# Substitutions in a minibinder against a flavin-nucleotide-binding protein

The target was a flavin-nucleotide-binding protein from Gammaproteobacteria.

Target sequence: MTAELSKTQRSTMSRHPERATYERDIAFSILDEGLVAHVGLTTPDGVVVLPMTYARIADKLYLHGAVASRWLASFDEGSDVSVCVTLLDGLVLARSAFSHSMNYRSVVAFGTATTVRDDEEKQKAFKAFLEHMLPGRWDDSRQPNRKEVAATTVLSLRIDEASVKVRSGPPKDTAGDYALTHWAGVIPLSLTSGEPLPDPAMAAPPAVPAYAKDYSRT

Starting minibinder sequence: GLSEADREDIRALRRLFRRLIQAELAADEEELARAEDEIERRLRRLGRRRGLDPKAVFRALWSGRPEAIDRELGPRAWEAFQQGADDDDR

Computed backbone of the complex, before any changes:
């Protein structure tokens, strides 16, 4: 596995190339922090974008969700998709309206999503989906039985034709605007978890597990 | 060429693809299963009549590309597929 993602015509950023990187480790860190992928695909009625859960194992991205319908997953050759994961880090307030931006980290990957047919790989993906969302949960839940595994469609995509886009730091105004006295700066954004809410169907809920009580994506 | 039965299945498959996408977007598992079962039934029937692999037929139709559809299913198959989109708009 090379240290860099593959640059192709569609994965290469032409606008703001200073925000682009093709380093796998940076892409992997963004994918490991994120929770939802937005998956684009072409249909006979046009392009659709579907939110999906995902997990990474090495250079593969596993997807579970609506794109995984049985018939779309029946192709041995797979289906062409694009996958975007974005983390919002801040609002960037410039002196001019035109120069406003956001700080963010995003990965866009392209390729062929193929069905995982090997039961052992599919089981690893099941575990990865859960542990990606909430480390520690797999061993503290009823694991899927054979029937549940068989009924679930899992897609895989090799993480290679992709790019990372990052913006960080303060606003960048045109030179003349720095004399203006409008407030400019960054409002940092972060994803935080609230207090866990027990399922109302539990008559006597046990204590919140530590991995849920202390949950954080940062 | 394509028989009237072939054209009817191709038109119906276009409508069923729309139902499939709408069911997935709405997270309607029962409608998704119903659409998938009907798609499978029509693909198998069309494949038997045409001597074609139902998966290859599905891939060609799902692509939405006129040349791929006509290449797999024969001339004017794209026209039948497009007619299925028009029928839903009436």
């Amino acid at each position: 596995m090379t240290a860099e993602l593959s640059k192709t015509q569609r994965s290469t950023m032409s606008r703001h190339p200073e925000r682009a990187t093709y380093e796998r480790d940076i892409a992997f860190s963004i994918l490991d922090e994120g929770l939802v992928a937005h998956v684009g695909l072409t249909t006979p009625d046009g392009v659709v974008v579907l939110p999906m859960t995902y997990a990474r194992i090495a250079d593969k991205l596993y997807l579970h969700g609506a794109v995984a319908s049985r018939w779309l997953a029946s192709f041995d050759e797979g289906s062409d998709v694009s996958v975007c994961v974005t983390l919002l880090d801040g609002l960037v307030l410039a002196r001019s309206a035109f120069s406003h931006s956001m700080n963010y980290r995003s990965v866009v990957a392209f390729g062929t999503a193929t069905t995982v047919r090997d039961d052992e790989e599919k089981q690893k993906a099941f575990k990865a989906f859960l542990e990606h969302m909430l480390p520690g949960r797999w061993d503290d839940s009823r694991q899927p039985n054979r029937k549940e595994v068989a009924a679930t469609t899992v897609l895989s995509l090799r993480i290679d034709e992709a790019s990372v886009k990052v913006r960080s730091g303060p606003p960048k105004d045109t030179a003349g605007d720095y004399a203006l006295t409008h407030w400019a700066g960054v409002i940092p954004l972060s994803l935080t978890s609230g207090e866990p809410l027990p399922d109302p169907a539990m008559a006597a809920p046990p204590a919140v597990p530590a991995y849920a009580k202390d949950y954080s994506r940062t | 060429g394509l028989s009237e039965a072939d054209r009817e299945d191709i038109r119906a498959l276009r409508r069923l693809f729309r139902r499939l996408i709408q069911a997935e977007l709405a997270a309607d598992e029962e409608e998704l299963a119903r659409a998938e079962d009907e798609i499978e039934r029509r693909l198998r029937r069309l494949g038997r009549r045409r001597g074609l692999d139902p998966k290859a037929v599905f891939r060609a139709l799902w692509s939405g590309r006129p040349e791929a559809i006509d290449r797999e299913l024969g001339p004017r198959a794209w026209e039948a597929f497009q007619q299925g989109a028009d029928d839903d708009d009436r």

All structures and binding outcomes described here were computed, and none was measured.

## 1. p.Phe17Trp

The substitution p.Phe17Trp, in helix 1 of the binder, scored below the starting design, which remained the running best. Phe17 had rested against Pro44 in a target loop, a common pairing of an aromatic face with a proline ring. The mutant could not be placed on the target with confidence, so its contacts were unknown. The larger indole of tryptophan may not have fitted the available space.

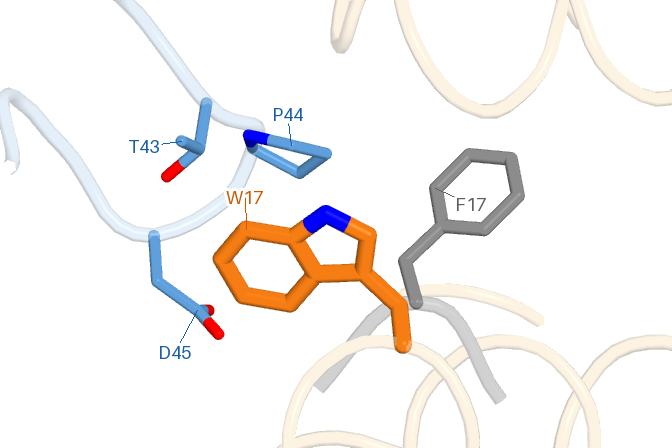
The site of p.Phe17Trp, with the old side chain in gray, the new one in orange and target residues Thr43, Pro44 and Asp45 in blue. Dashes in these pictures mark polar contacts in a single prediction; some don't hold up in repeat predictions, and the text doesn't count them.

## 2. p.Leu20Lys and p.Leu43Gln

With p.Leu20Lys in helix 1 and p.Leu43Gln in helix 2, predicted affinity was far lower than for the running best, and both were discarded. Binder Leu43 had packed against target Trp71, while Leu20 had only grazed target Ser69. No reliable model of the mutant complex emerged. Replacing leucines with a charged and a polar residue plausibly spoiled hydrophobic packing, at the interface or within the binder, but the two effects could not be separated.

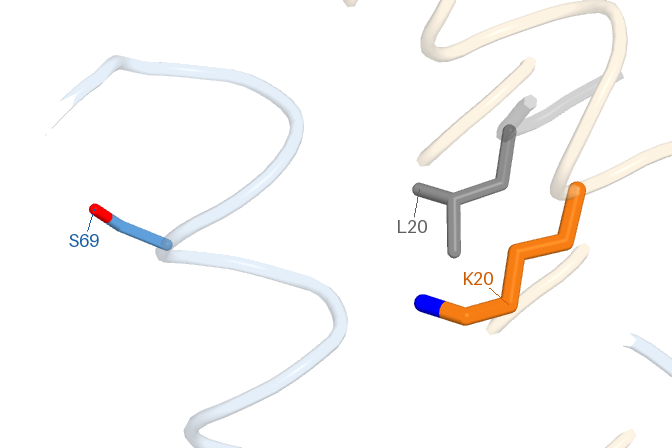
Binder substitution p.Leu20Lys, shown with target Ser69.

## 3. p.Glu24Gln and p.Arg59Tyr

Combining p.Glu24Gln in helix 1 with p.Arg59Tyr in helix 3 was predicted to be neutral, and the running best was unchanged. Glu24 had lain against target Ala66, whereas Gln24 touched both Ala66 and Val67 and hydrogen-bonded to their backbone. Tyr59 kept the arginine's contact with target Phe75 and added hydrogen bonds to the target backbone at Ser74 and Asp76. These extra bonds brought no net gain, perhaps because polar groups must give up bonds to water to form them.

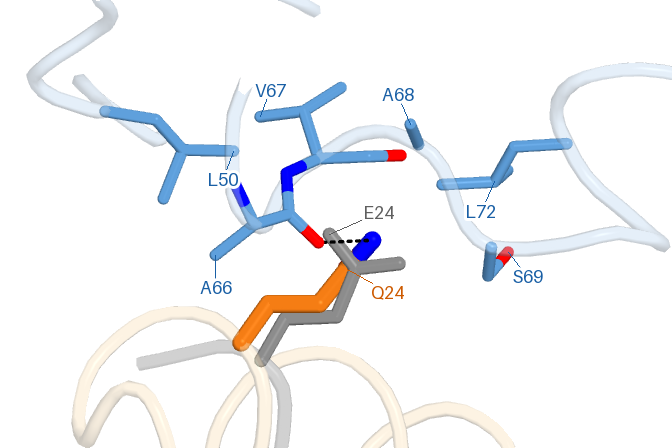
The p.Glu24Gln site among target residues Leu50, Ala66, Val67, Ala68, Ser69 and Leu72.

## 4. p.Glu24Met

A different substitution at the same helix 1 position, p.Glu24Met, came out ahead in the prediction and became the running best. Where glutamate had met only Ala66 of the target, methionine also reached Leu50 and Leu72. Elsewhere, binder Ile21 gained contact with target Asp45, and binder Lys55 with target Ser74.

A flexible, nonpolar side chain probably suited this patch of alanine and leucines better than a carboxylate did. The earlier glutamine was consistent with that reading, since it removed the charge but stayed polar, although it was never tested alone.

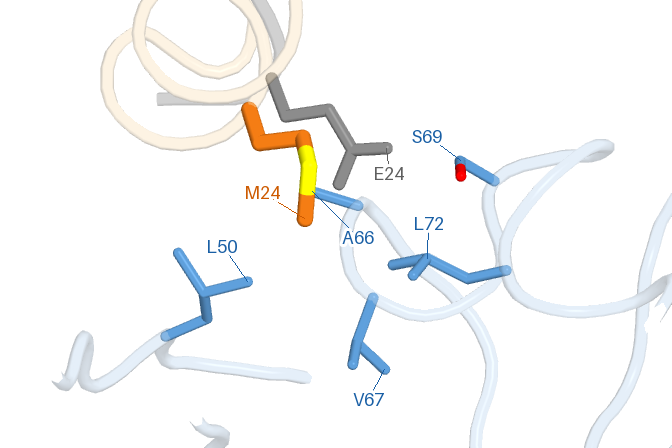
The p.Glu24Met site with target residues Leu50, Ala66, Val67, Ser69 and Leu72.

## 5. p.Glu36Gln and p.Phe58Met

Predicted affinity was higher when p.Glu36Gln in helix 2 and p.Phe58Met in helix 3 were added to the running best, and both were carried forward. Glu36 had contacted target Ser69, Arg70 and Trp71, with backbone hydrogen bonds involving the latter two, while Gln36 simply leaned on Trp71. Met58 retained the phenylalanine's contacts with target Trp71 and Phe75 but exchanged Leu72 for Ser74.

The surrounding interface also shifted. Binder Phe17 reached target Trp71, binder Leu32 met target Val67, and binder Leu25 moved from target Leu50 to Val48. Met24 lost its contacts with target Leu50 and Ala66. The binder may have settled more comfortably around Trp71, though this mutant could not show which substitution was responsible.

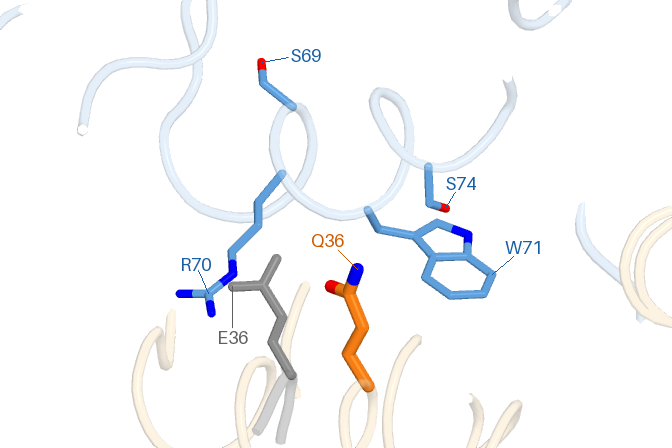
Binder substitution p.Glu36Gln beside target Ser69, Arg70, Trp71 and Ser74.

## 6. p.Gln36Arg and p.Leu61Phe

The pair p.Gln36Arg in helix 2 and p.Leu61Phe in helix 3 was predicted to be deleterious and was dropped. Arg36 still lay against target Trp71, but it brought a positive charge close to target Arg70. Binder residue 61 made only glancing contact with target Pro44, whether leucine or phenylalanine. Charge repulsion was a likely explanation, although the bulkier ring at position 61 could also have contributed.

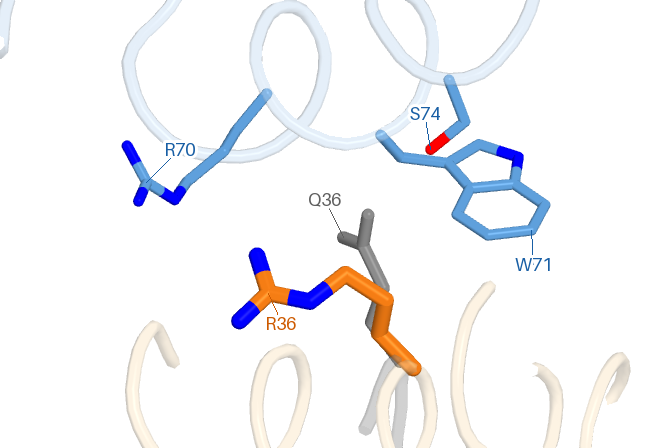
The p.Gln36Arg site with target residues Arg70, Trp71 and Ser74.

## 7. p.Phe17Tyr

The helix 1 mutant p.Phe17Tyr scored about level with the running best and was not adopted. Tyrosine packed against target Pro44 and Trp71, just as phenylalanine had. The position apparently tolerated an added hydroxyl on the same six-membered ring, in contrast to the larger fused rings of tryptophan tried in the starting design.

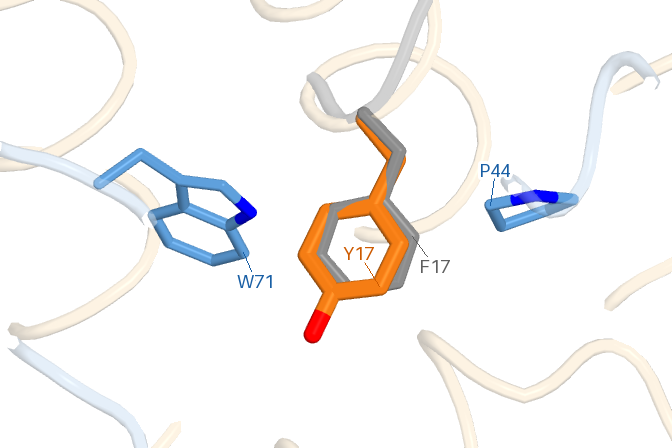
Binder substitution p.Phe17Tyr, shown with target Pro44 and Trp71.

## 8. p.Ala23Tyr and p.Ile39Met

A mutant carrying p.Ala23Tyr in helix 1 and p.Ile39Met in helix 2 came out far behind in the prediction, so the running best stood. Residue 23 skimmed target Val67 before and after, and Met39 preserved the isoleucine's contact with target Trp71. However, binder Phe17 lost its own contact with Trp71. Disturbed packing around that tryptophan may have mattered, but the contacts did not fully explain so large a decline.

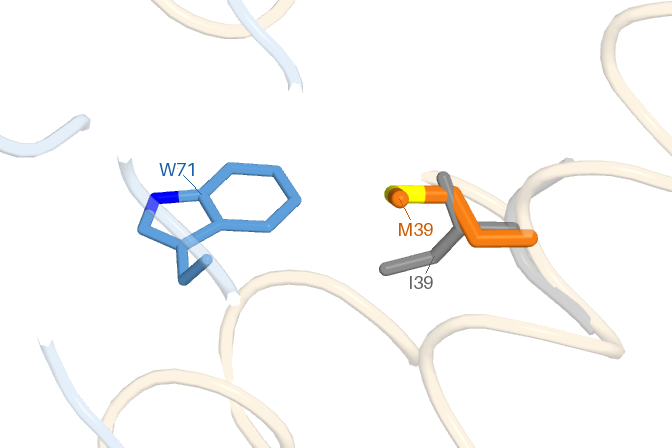
The p.Ile39Met site next to target Trp71.

## 9. p.Arg14Gly and p.Leu61Ile

Together, p.Arg14Gly in helix 1 and p.Leu61Ile in helix 3 scored far below the running best, and neither was kept. Arg14 had lain along target Pro44 and formed a salt bridge with Asp45, whereas glycine made no lasting contact. Ile61 packed against Pro44, which the leucine had only brushed. Binder Arg18, Ile21 and Met24 gained contacts with target Asp45, Pro44 and Ala68, respectively, while binder Ile39 parted from target Trp71.

The added packing evidently did not compensate. Losing the salt bridge and placing a flexible glycine in a helix were both plausible costs, though the glycine was not tested alone.

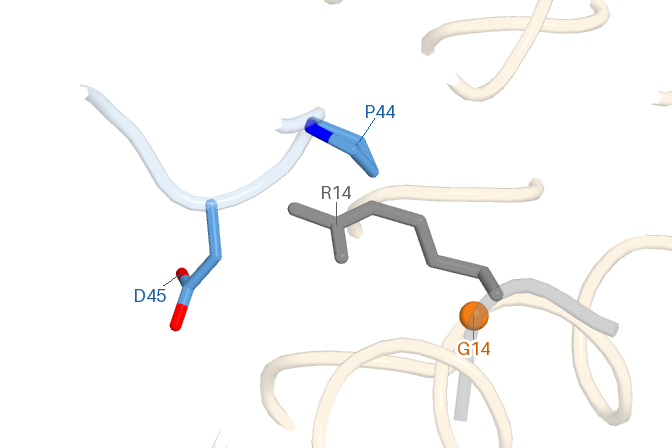
Binder substitution p.Arg14Gly beside target Pro44 and Asp45.

## 10. p.Leu32Met

For p.Leu32Met in helix 2, predicted affinity was lower than for the running best, and leucine was retained. Both side chains packed against target Val67, so the contacts offered no explanation. Branched leucine may have fitted more snugly, or cost less to hold still than the more flexible methionine.

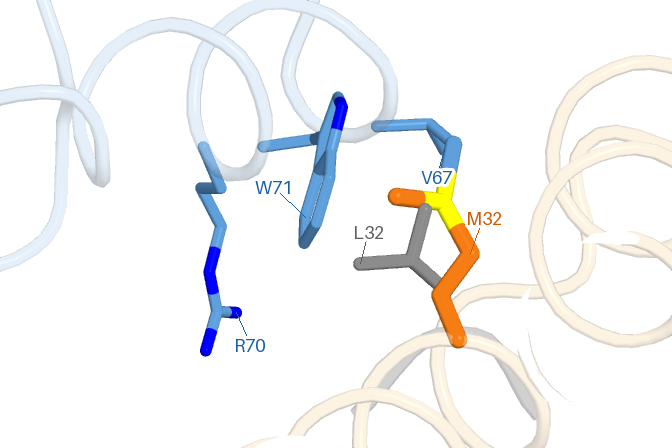
The p.Leu32Met site with target residues Val67, Arg70 and Trp71.

## 11. p.Glu29Ala and p.Gly64Ala

The combination of p.Glu29Ala in helix 2 and p.Gly64Ala in a binder loop was predicted to be beneficial, making this mutant the running best. Residue 29 remained at the fringe of the interface, hardly touching target Val67. Gly64 had made no persistent contact, but Ala64 packed against target Pro44. Binder Met24 also gained contact with target Ala68.

The new methyl group may have filled a small gap beside the proline, and alanine at position 29 may have steadied its helix. Either or both could have produced the gain.

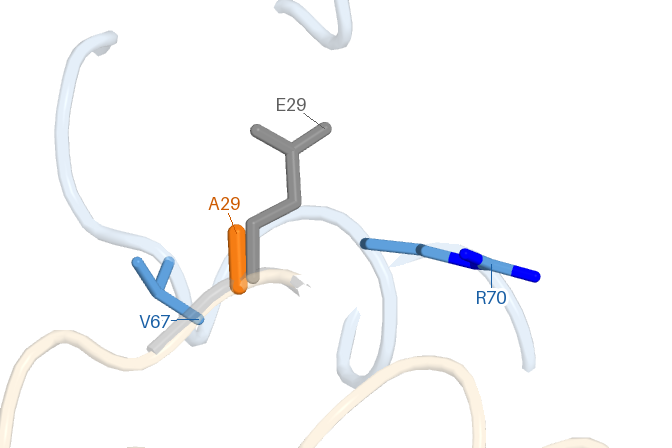
Binder substitution p.Glu29Ala, shown with target Val67 and Arg70.

## 12. p.Ala33Asp

Predicted affinity was essentially unchanged by p.Ala33Asp in helix 2, which was not carried forward. Alanine had scarcely reached target Arg70, and aspartate formed a salt bridge with it. Meanwhile, the salt bridge between binder Arg18 and target Asp45 disappeared. The gain and loss may have cancelled, or another acidic partner may have offered little to Arg70, which already paired with binder Asp37.

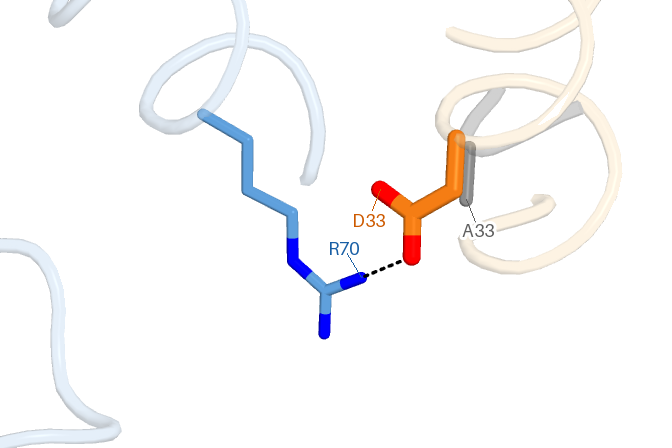
The p.Ala33Asp site next to target Arg70.

## 13. p.Met58Phe and p.Gly84Leu

The reversion p.Met58Phe in helix 3, joined by p.Gly84Leu in helix 5, was predicted to be strongly deleterious and left the running best in place. Phe58 contacted target Trp71 and Phe75 but lacked the methionine's contact with Ser74. Binder Phe17 and Ile39 both lost touch with target Trp71, as did binder Arg59 with target Phe75.

The rigid ring may have displaced its neighbours from these aromatic residues. Residue 84 had no stable target contact in either form, but leucine there could have disturbed the binder's own fold.

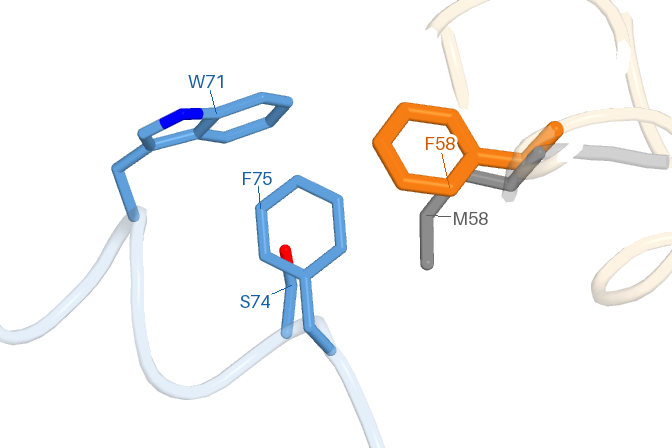
Binder substitution p.Met58Phe beside target Trp71, Ser74 and Phe75.

## 14. p.Phe17Tyr and p.Gln36Asn

When p.Phe17Tyr in helix 1 was paired with p.Gln36Asn in helix 2, the mutant scored far below the running best and was set aside. Phe17 had contacted target Pro44 and Trp71, and Gln36 had packed against target Trp71 while hydrogen-bonding to Ser74. The mutant's placement was too uncertain for new contacts to be read.

Because p.Phe17Tyr alone had been neutral in an earlier background, suspicion fell on asparagine, which is a methylene shorter than glutamine and may not have reached the same partners. A joint effect remained possible.

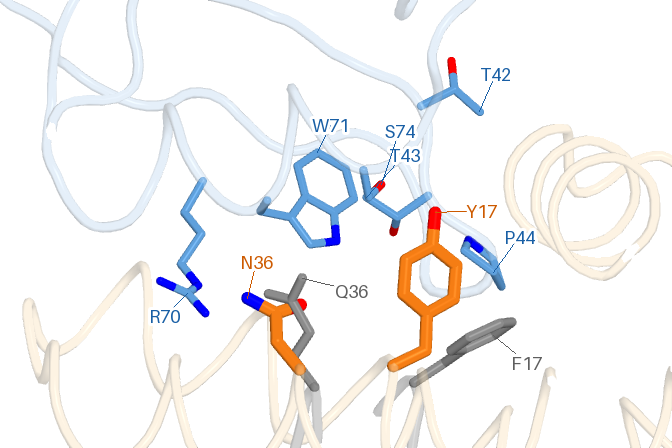
The p.Phe17Tyr and p.Gln36Asn sites with target residues Thr42, Thr43, Pro44, Arg70, Trp71 and Ser74.

## 15. p.Ala29Phe and p.Met58Phe

With p.Ala29Phe in helix 2 and p.Met58Phe in helix 3, the mutant came out far behind the running best in the prediction and was rejected. Phe29 reached target Gly65 and Ala66, and Phe58 contacted target Leu72 in place of Ser74. Binder Met24 shifted from target Ala68 to Ala66, while binder Gln36 gained contact with target Ser69 and a hydrogen bond to the Arg70 backbone. Binder Phe17 and Leu20 both lost contact with target Trp71.

Both mutants that restored Phe58 thus lost packing around Trp71. This suggested that methionine suited the position better, although each carried a second substitution.

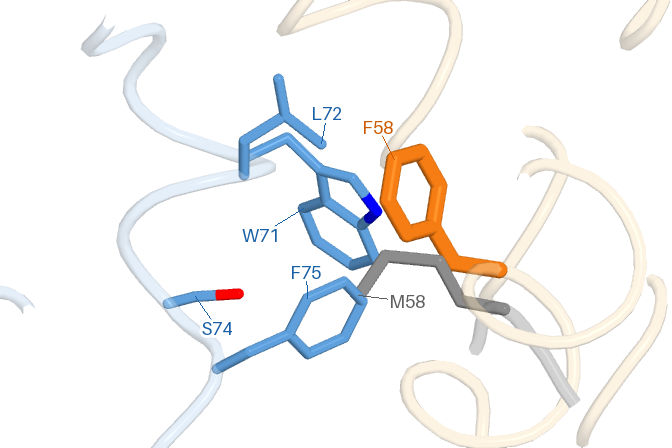
The p.Met58Phe site with target residues Trp71, Leu72, Ser74 and Phe75.

## The resulting design

The overall best was mutant 11, which scored far above the starting design. It carried p.Glu24Met, p.Glu29Ala, p.Glu36Gln, p.Phe58Met and p.Gly64Ala, and its interface was predicted with confidence.

Final minibinder sequence: GLSEADREDIRALRRLFRRLIQAMLAADAEELARAQDEIERRLRRLGRRRGLDPKAVMRALWSARPEAIDRELGPRAWEAFQQGADDDDR

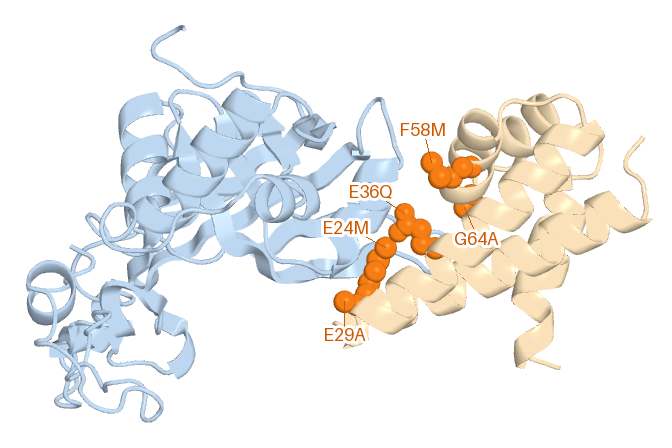
The whole final complex, with the target in pale blue, the binder in pale orange and the side chains that differ from the start as orange spheres.

## What this target wants from a binder

The predictions favored a largely nonpolar enclosure for target Trp71, formed by binder Phe17, Leu20, Met24, Gln36, Ile39, Met58 and Trp62. The best design had flexible methionines at positions 24 and 58, a six-membered aromatic ring at 17, and a neutral amide at 36 long enough to reach target Ser74. Nearby, leucine was preferred to methionine at position 32, against target Val67, and binder Leu25 covered target Val48.

The other anchor was the target loop around Pro44, contacted by binder Arg14, Phe17, Ile21, Trp62, Phe81 and the small Ala64. Complementary charges completed the modelled interface: binder Arg14 and Arg18 with target Asp45, binder Asp37 with target Arg70, and binder Lys55 with target Asp76.

The predictions disfavored tryptophan at binder position 17 and mutants that loosened the packing around target Trp71. On the less certain evidence of paired substitutions, they also disfavored polar replacements for binder Leu20 and Leu43, glycine at 14, arginine or asparagine at 36, and a return to phenylalanine at 58. Additional hydrogen bonds or salt bridges were not enough to raise predicted affinity, whereas every gain came with new nonpolar packing.